Sequence changes in a minibinder against a Roseofilum YbjN domain-containing protein

The target is a YbjN domain-containing protein from Roseofilum.

Target sequence: MRQFEEWTEEENERSLESVVREFFHEDDWEFIQLKPGLLQLAFQGDNGRWRCYARIHEADKQFIFYSICPVAVEEEYRGLMAEFLTKANYGMILGNFELDFTDGEIRYKTSIDVENDRLSLALVRALVYANVTIVDRYLPGIVSVLEGSPVSDAIERVE

Starting minibinder sequence: MKLSQEEVAEVVGVLLALAKMMVEAGDYNRGALGNILRIVIKIFENMEGPSELDKRTLERLKELEKEAKTSDNMKEVYEKTIKLLEDWLEAISQ

Computed backbone of the complex, before any changes:
């Protein structure tokens, strides 16, 4: 009987997008599919509500999750914010903050490349919830920097 | 977010593996452990129908998070956190 082997092979070759969509459905996330491999969502944290994106690159076997900080950084604060985000990033295990110096957008990126392996629901869940939890944790520090607090005080507030 | 005990265990397994890699590298970064603990605490707080063991584990995790903020011995806090999570995973698998 070859049925067991066929099921195993089909499970092993499931698209990354199908696994990611299954996760969001199971955990009751509402999402909009913007195009193949790109989902738009929102998350309500304790310290704010923000847009999220799930990006799937099937050919490269990559899953990327983005949280977009709900506040943009005015040009005069971008240097101080870069210092804050660099300090926050040091020691992070899953993902990092990124600051776009052209428009002041802050985002947090978690990603995985599963070349020659499978993307499990457990990995998706860990990457997504690590992402939104870290953003929620650091959001008061980001706001503090924008309000003029010294970077060291902003770090101490959230760490 | 609402998670079954099994789903929480899956995420804990991933985070525990990462924490163990930090210890094996001798890297006892305060910020990293604080982030791990914050994530674990959050997923425990969103567990559906937590047992008494789950509730006691959550309280111990919160104590470790406070300890991580002020401890002069981060190696010890890492080791305590890893042991707590390993013990919890073993206990719920029985």

All structures and binding outcomes described here are predictions from a computational model, not experimental observations.

1. The first candidate applies Glu7Asp + Glu10Ile + Gly31Asn to the starting binder. In its first helix, Glu7 and Glu10 both form salt bridges with target Arg125, although Glu7 also lies near the target's acidic Glu26 and Asp27. Gly31, in the second helix, grazes target Arg137. The combination is predicted to be very damaging, and the start remains the parent sequence, the best so far. No reliable bound structure emerges. Isoleucine cannot form a salt bridge, which may contribute, but the changes cannot be judged separately.

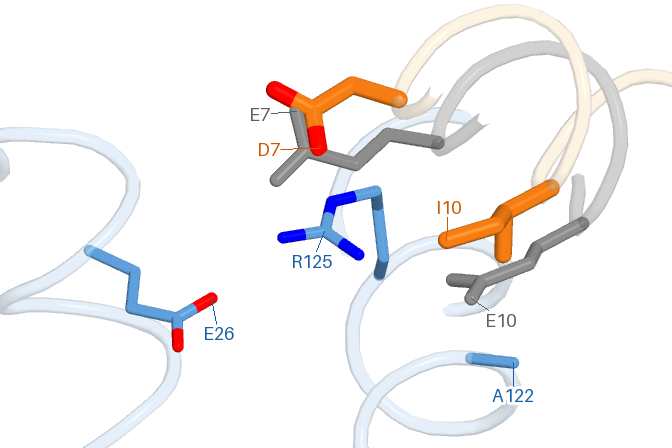
Glu7Asp and Glu10Ile near target Glu26, Ala122 and Arg125, with old side chains in gray, new ones in orange and target residues in blue. The close-ups each come from a single predicted structure, whose polar contacts are dashed; only those that persist from model to model count as bonds in the text.

2. Arg38Tyr replaces a second-helix arginine that rests against target Thr133 and Arg137. The change is predicted to boost binding greatly, and this candidate becomes the parent sequence. Tyrosine meets the same residues, while binder Ala32 loses contact with target Ile93. A plausible explanation is that a neutral ring with a polar tip can cover this patch without bringing another positive charge close to Arg137.

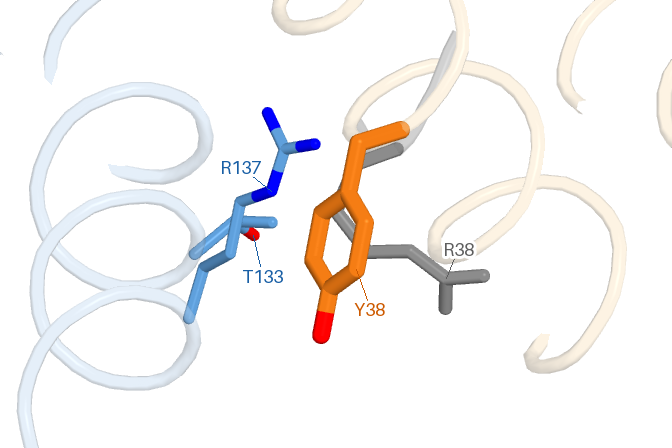
Arg38Tyr beside target Thr133 and Arg137.

3. Ile36Val shortens a second-helix side chain that touches target Ile93. The result is predicted to be neutral, so the parent sequence keeps isoleucine. Valine still reaches Ile93, suggesting that either branched hydrophobic residue can supply this contact.

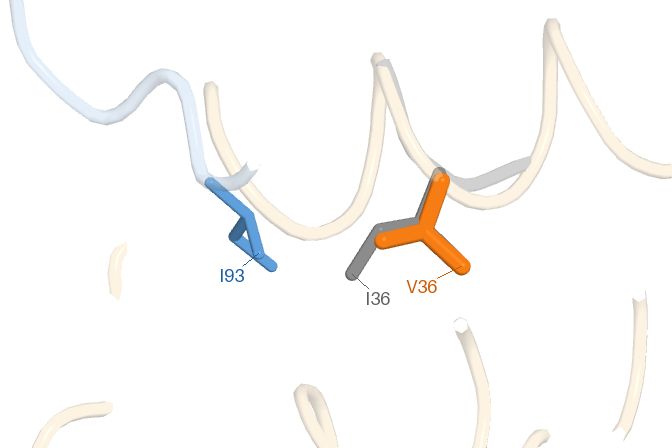
Ile36Val next to target Ile93.

4. Glu10Met + Met22Val + Lys42Gln alters the binder's first and second helices. Glu10 touches target Ala122 and pairs with Arg125, Met22 lies against target Ile93, and Lys42 contacts target Thr133 while pairing with Asp46. The set is predicted to be tolerated, without a gain, and is not carried forward. Met10 and Gln42 keep the packing but lose the salt bridges, and Val22 only brushes Ile93. Elsewhere, binder Met1 and Val14 pick up target Phe43 and Ala122, respectively. Either the lost interactions matter little or the new packing offsets them.

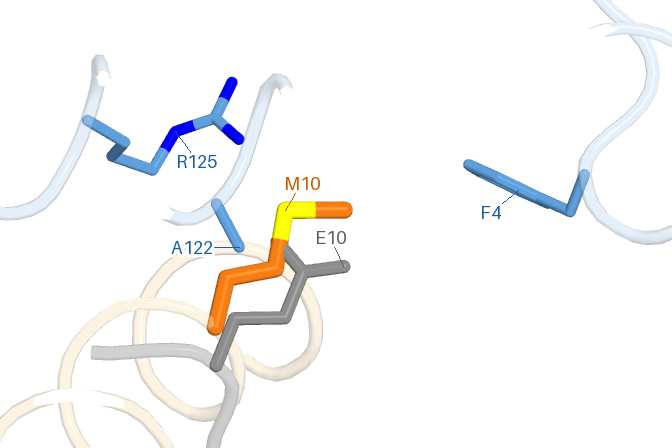
Glu10Met with target Phe4, Ala122 and Arg125.

5. Next comes Leu3Val + Tyr38Phe + Lys69Phe. Leu3, in the binder's opening loop, leans on target Tyr129; Tyr38 covers target Thr133 and Arg137; and Lys69, in the third helix, scarcely reaches target Glu159. The calculation strongly disfavors this candidate, and it is dropped. Yet Val3 and Phe38 keep the same partners, Phe69 settles against Glu159, and binder Val11 and Ala32 gain contacts with target Tyr129 and Ile93, respectively. The contacts do not explain the result. Losing the tyrosine hydroxyl or the positive charge near Glu159 could matter, but neither is tested alone.

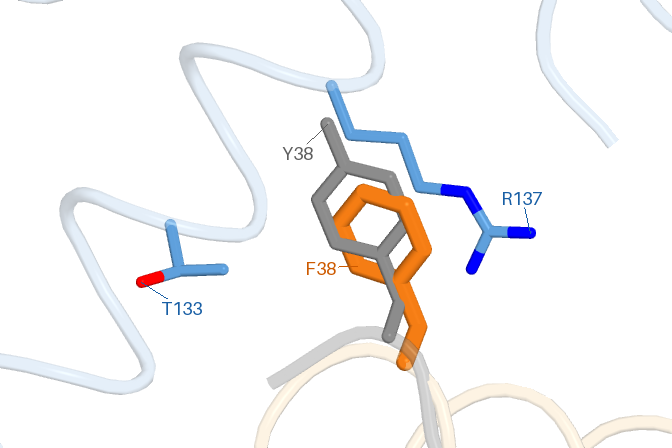
Tyr38Phe alongside target Thr133 and Arg137.

6. Val14Ile enlarges a first-helix residue that sits against target Ala126. Predicted binding is essentially unchanged, and the parent sequence retains valine. Isoleucine extends to target Ala122 and Leu123 as well as Ala126. There appears to be room for the extra carbon, but touching more of the target need not bring a benefit.

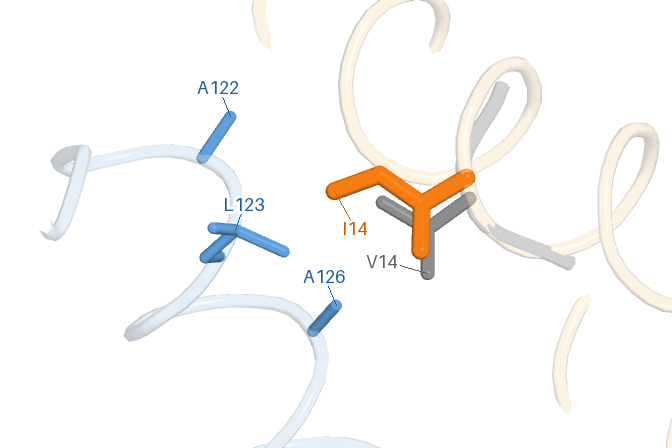
Val14Ile among target Ala122, Leu123 and Ala126.

7. Glu7Trp + Glu10Gln + Ala32Leu replaces both glutamates that pair with target Arg125, along with a second-helix alanine that touches target Gly91. These changes are predicted to diminish binding sharply and are set aside. Trp7 hydrogen-bonds to target Asp27 and lies against Arg125 and Tyr129, while Gln10 hydrogen-bonds to Arg125. Leu32 reaches target Ile93 and makes a backbone hydrogen bond with Gly91. Binder Leu3, however, loses its contact with Tyr129. The bulky tryptophan may displace the opening loop, and leaving Arg125 without either acidic partner may add to the cost.

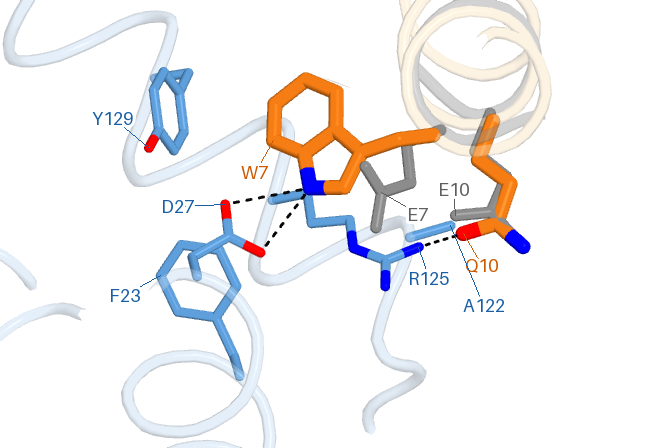
Glu7Trp and Glu10Gln with target Phe23, Asp27, Ala122, Arg125 and Tyr129.

8. Met1Ala trims the binder's first residue, which rests on target Tyr129. The change is predicted to be neutral, and methionine stays. Alanine makes only glancing contact with target Asp27 and Tyr129, so the methionine's packing probably contributes little, as is common at a flexible chain end.

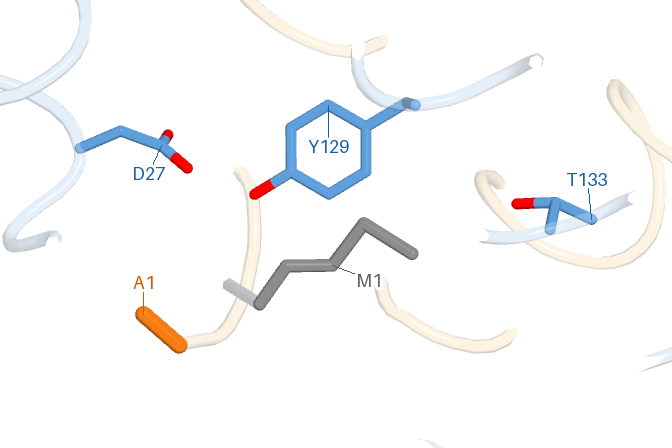
Met1Ala near target Asp27, Tyr129 and Thr133.

9. Val11Asn + Tyr38Gln + Ile39Met changes residues that face a helical stretch of the target. Val11 contacts target Arg125 and Ala126, Tyr38 meets target Thr133 and Arg137, and Ile39 fits against target Ala130, Thr133 and Ile134. The candidate is predicted to be highly deleterious, leaving the parent sequence in place. Its position on the target is too uncertain for new contacts to be assigned. Exchanging valine and an aromatic ring for polar amides plausibly removes needed hydrophobic surface, although no single change can be blamed.

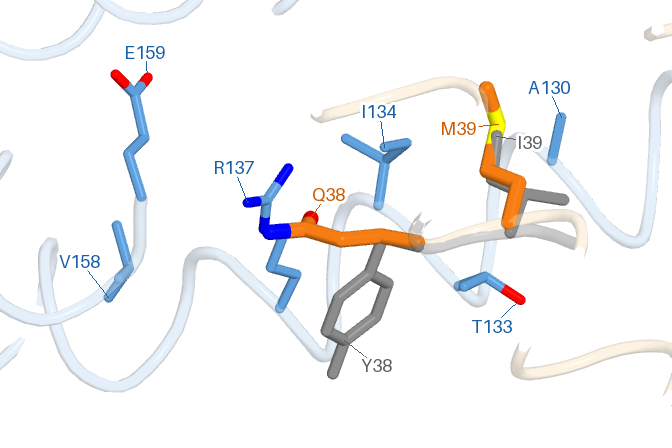
Ile39Met and Tyr38Gln, overlaid on the parent's bound structure, with target Ala130, Thr133, Ile134, Arg137, Val158 and Glu159.

10. Tyr38Glu puts an acid in place of the ring lying against target Thr133 and Arg137. It is strongly disfavored by the calculation and is not kept. No dependable binding arrangement is found. Although glutamate could in principle pair with Arg137, the result suggests that tyrosine's broad surface is worth more here than an opposite charge.

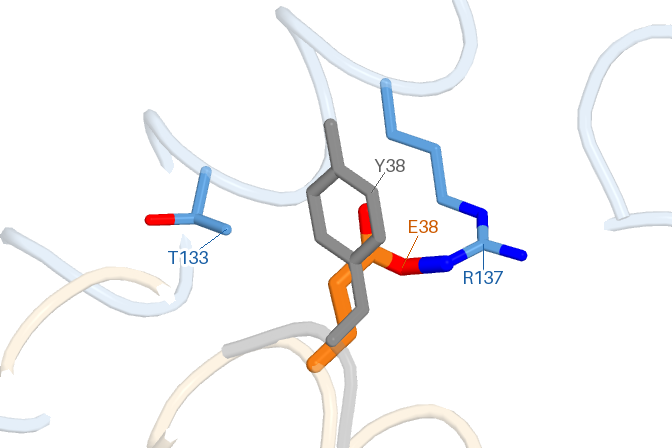
Tyr38Glu with target Thr133 and Arg137.

11. Glu7Ala removes a first-helix carboxylate that forms a salt bridge with target Arg125. The change is predicted to be beneficial and enters the parent sequence. Alanine still touches Arg125, and binder Met1 gains target Phe43, while binder Tyr38 and Ile39 lose contact with target Thr133. In the starting structure Glu7 lies near target Glu26 and Asp27, so relief of charge repulsion may outweigh the lost salt bridge, particularly as binder Glu10 still pairs with Arg125.

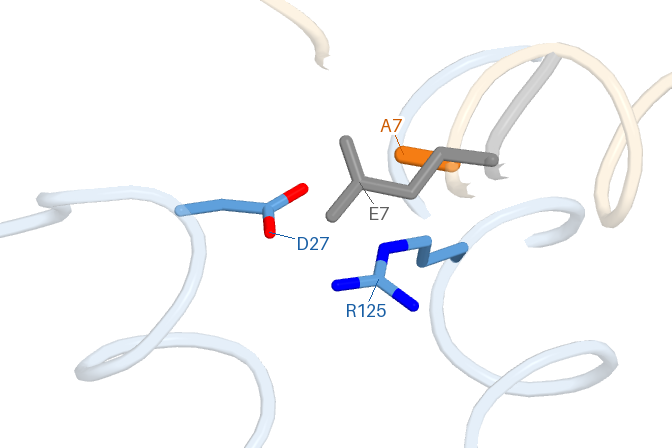
Glu7Ala beside target Asp27 and Arg125.

12. Ala7Phe places a ring where the new alanine touches target Arg125. This is predicted to diminish binding greatly, so alanine is retained. Phenylalanine contacts target Phe23, Arg125 and Tyr129; binder Ala32 meets target Gly91; and binder Tyr38 and Ile39 recover target Thr133. These added contacts do not account for the loss. One possibility, consistent with the candidate containing Trp7, is that a large aromatic group fits poorly among the charged residues here.

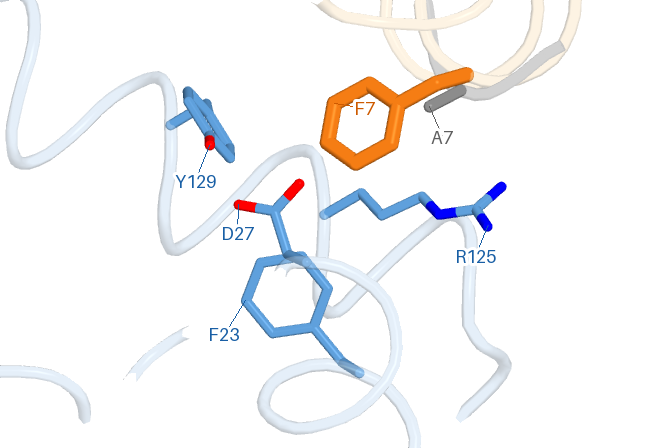
Ala7Phe among target Phe23, Asp27, Arg125 and Tyr129.

13. Ile39Trp enlarges a second-helix residue that now sits against target Ala130 and Ile134. The change is predicted to be severely damaging and is discarded. Tryptophan keeps Ala130 and reaches target Leu94, Tyr129 and Thr133, but loses Ile134. The small Ala130 probably lets the helices approach closely, leaving a space better suited to a compact side chain than to a rigid indole.

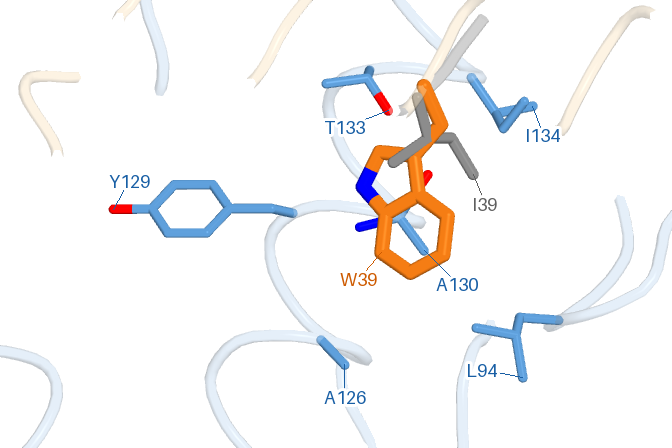
Ile39Trp with target Leu94, Ala126, Tyr129, Ala130, Thr133 and Ile134.

14. Glu10Arg reverses the charge of a residue that touches target Ala122 and pairs with Arg125. The calculation heavily disfavors it, and the parent sequence keeps glutamate. Arginine finds a salt bridge with target Glu26, and binder Tyr38 and Ile39 regain target Thr133, but the new positive charge lies close to Arg125. Since methionine at this position is tolerated in candidate 4, repulsion seems a likelier cause than the lost pairing alone, although that candidate still has Glu7 to partner Arg125.

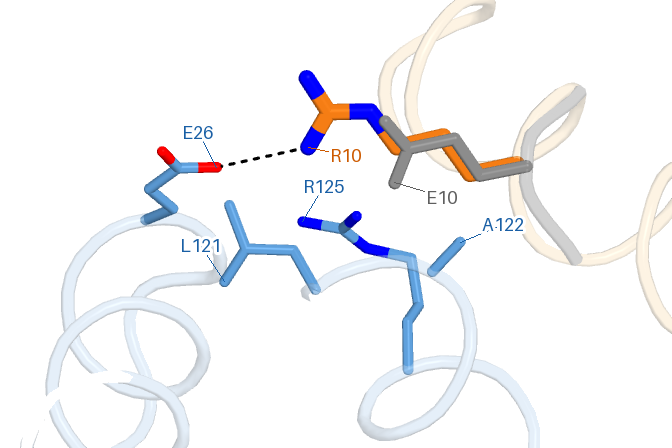
Glu10Arg near target Glu26, Leu121, Ala122 and Arg125.

15. Ala7Gln + Glu10Asp + Gly31Lys revisits the positions of the first candidate. Ala7 touches target Arg125, Glu10 pairs with that arginine, and Gly31 now skims target Gly91. The combination is predicted to be advantageous and becomes the parent sequence. Gln7 hydrogen-bonds to target Asp27, and Asp10 preserves the salt bridge. Lys31 lies against target Ala88, pairs with target Glu159 and donates hydrogen bonds to the target backbone at Lys87, Ala88 and Tyr90. Binder Asn29 also hydrogen-bonds to Tyr90, and binder Tyr38 regains target Thr133. Lysine's charged tip should suit the exposed carbonyls where a target helix ends, but the credit belongs to the set as a whole.

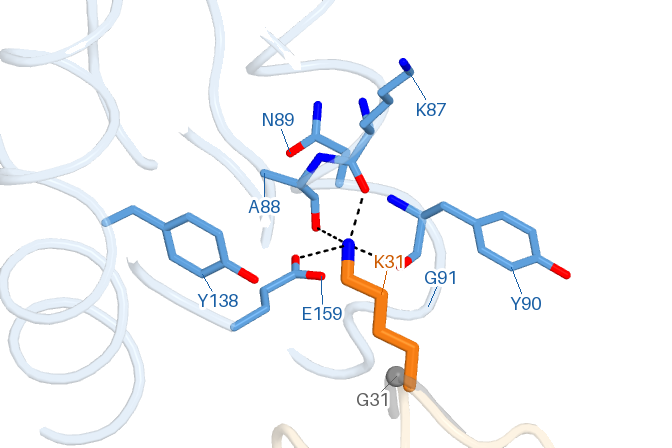
Gly31Lys with target Lys87, Ala88, Asn89, Tyr90, Gly91, Tyr138 and Glu159.

16. Tyr38Glu is now applied to the new parent sequence, in which the ring again covers target Thr133 and Arg137. It is predicted to be deleterious, though less so than before, and tyrosine stays. Glutamate touches Arg137 without forming a salt bridge and loses Thr133. Binder Asn29 gives up its hydrogen bond to target Tyr90, while binder Lys42 pairs with target Asp46. The changes adopted since candidate 10 may cushion the loss of the ring.

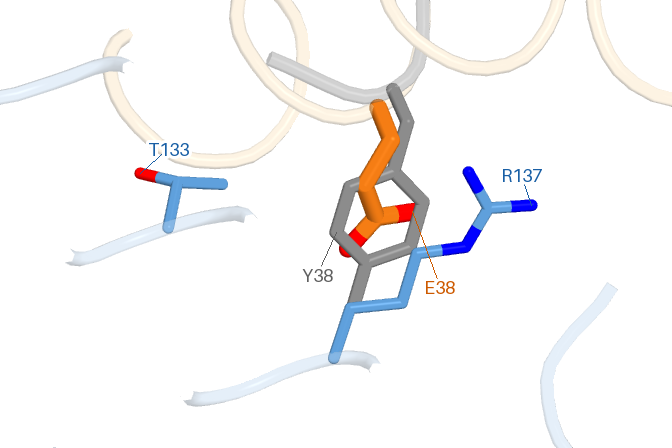
Tyr38Glu in the updated parent sequence, beside target Thr133 and Arg137.

17. Ala91Glu adds a charge to the binder's fourth helix, at a position with no persistent target contact. The effect is predicted to be neutral, and the change is not adopted. Glutamate likewise finds no lasting partner, presumably because it lies away from the interface.

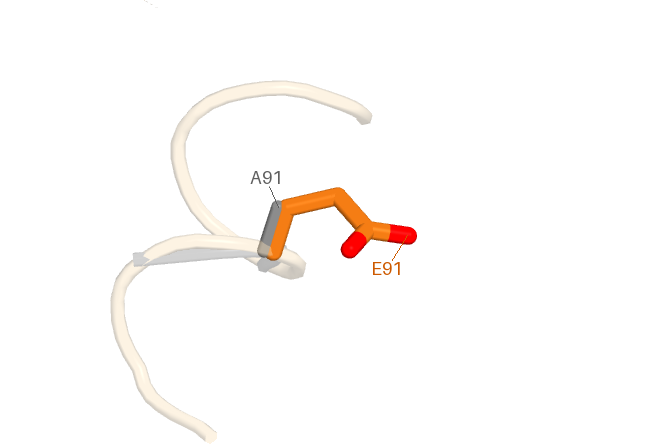
Ala91Glu on the binder, with no target residue near enough to be shown.

18. Ile39Val removes a carbon from the side chain nestled against target Ala130, Thr133 and Ile134. It is predicted to be tolerated but brings no advantage, so the parent sequence stands. Valine keeps all of these partners. Taken with Ile39Trp, this suggests that the site accepts slight shrinkage much more readily than a large expansion.

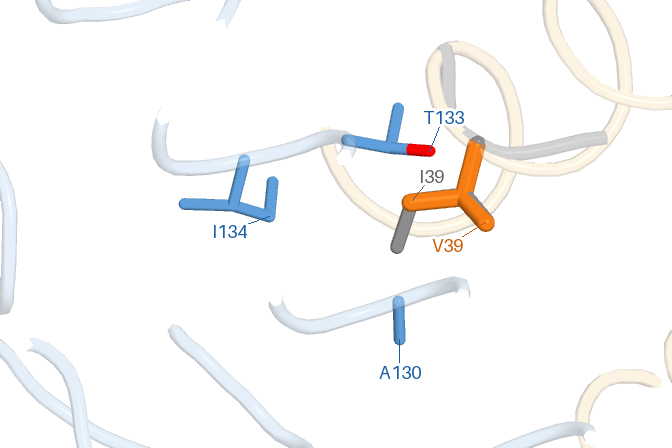
Ile39Val against target Ala130, Thr133 and Ile134.

The best design overall is candidate 15, which differs from the start by Glu7Gln + Glu10Asp + Gly31Lys + Arg38Tyr and is predicted to bind far better.

Final sequence: MKLSQEQVADVVGVLLALAKMMVEAGDYNRKALGNILYIVIKIFENMEGPSELDKRTLERLKELEKEAKTSDNMKEVYEKTIKLLEDWLEAISQ

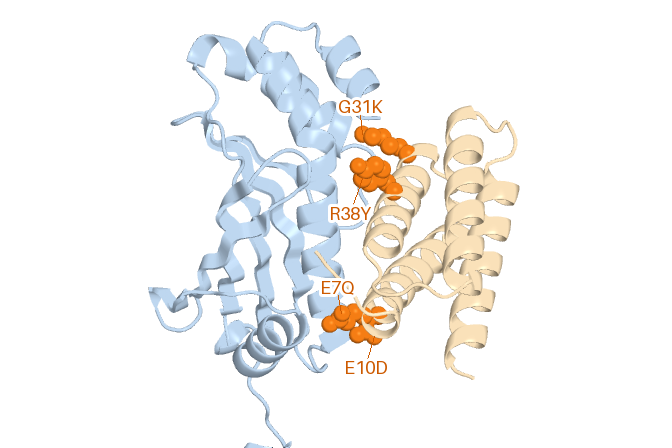
The whole final complex, with the target in pale blue, the binder in pale orange and the side chains that differ from the start as orange spheres.

The predictions favor a binder that lays hydrophobic side chains along the target's helical surface from Ala122 to Arg137 and over its Ile93 and Leu94 loop. Binder Val11, Val14, Leu18, Met22, Ile36 and Ile39 provide that surface, with valine and isoleucine about equally acceptable at positions 14, 36 and 39. The clearest single gain comes from tyrosine at binder position 38, against target Thr133 and Arg137.

Around this core, the calculation favors an uncharged, nonaromatic residue such as alanine or glutamine at binder position 7. The best design also keeps an acid at position 10, facing target Arg125, and has a lysine at position 31, reaching target Glu159 and the nearby backbone, though that lysine is tested only in combination. The predictions argue against a bulky ring at binder position 7 or 39, arginine at position 10, and arginine or glutamate at position 38, even where such a residue adds contacts or seems to offer a complementary charge.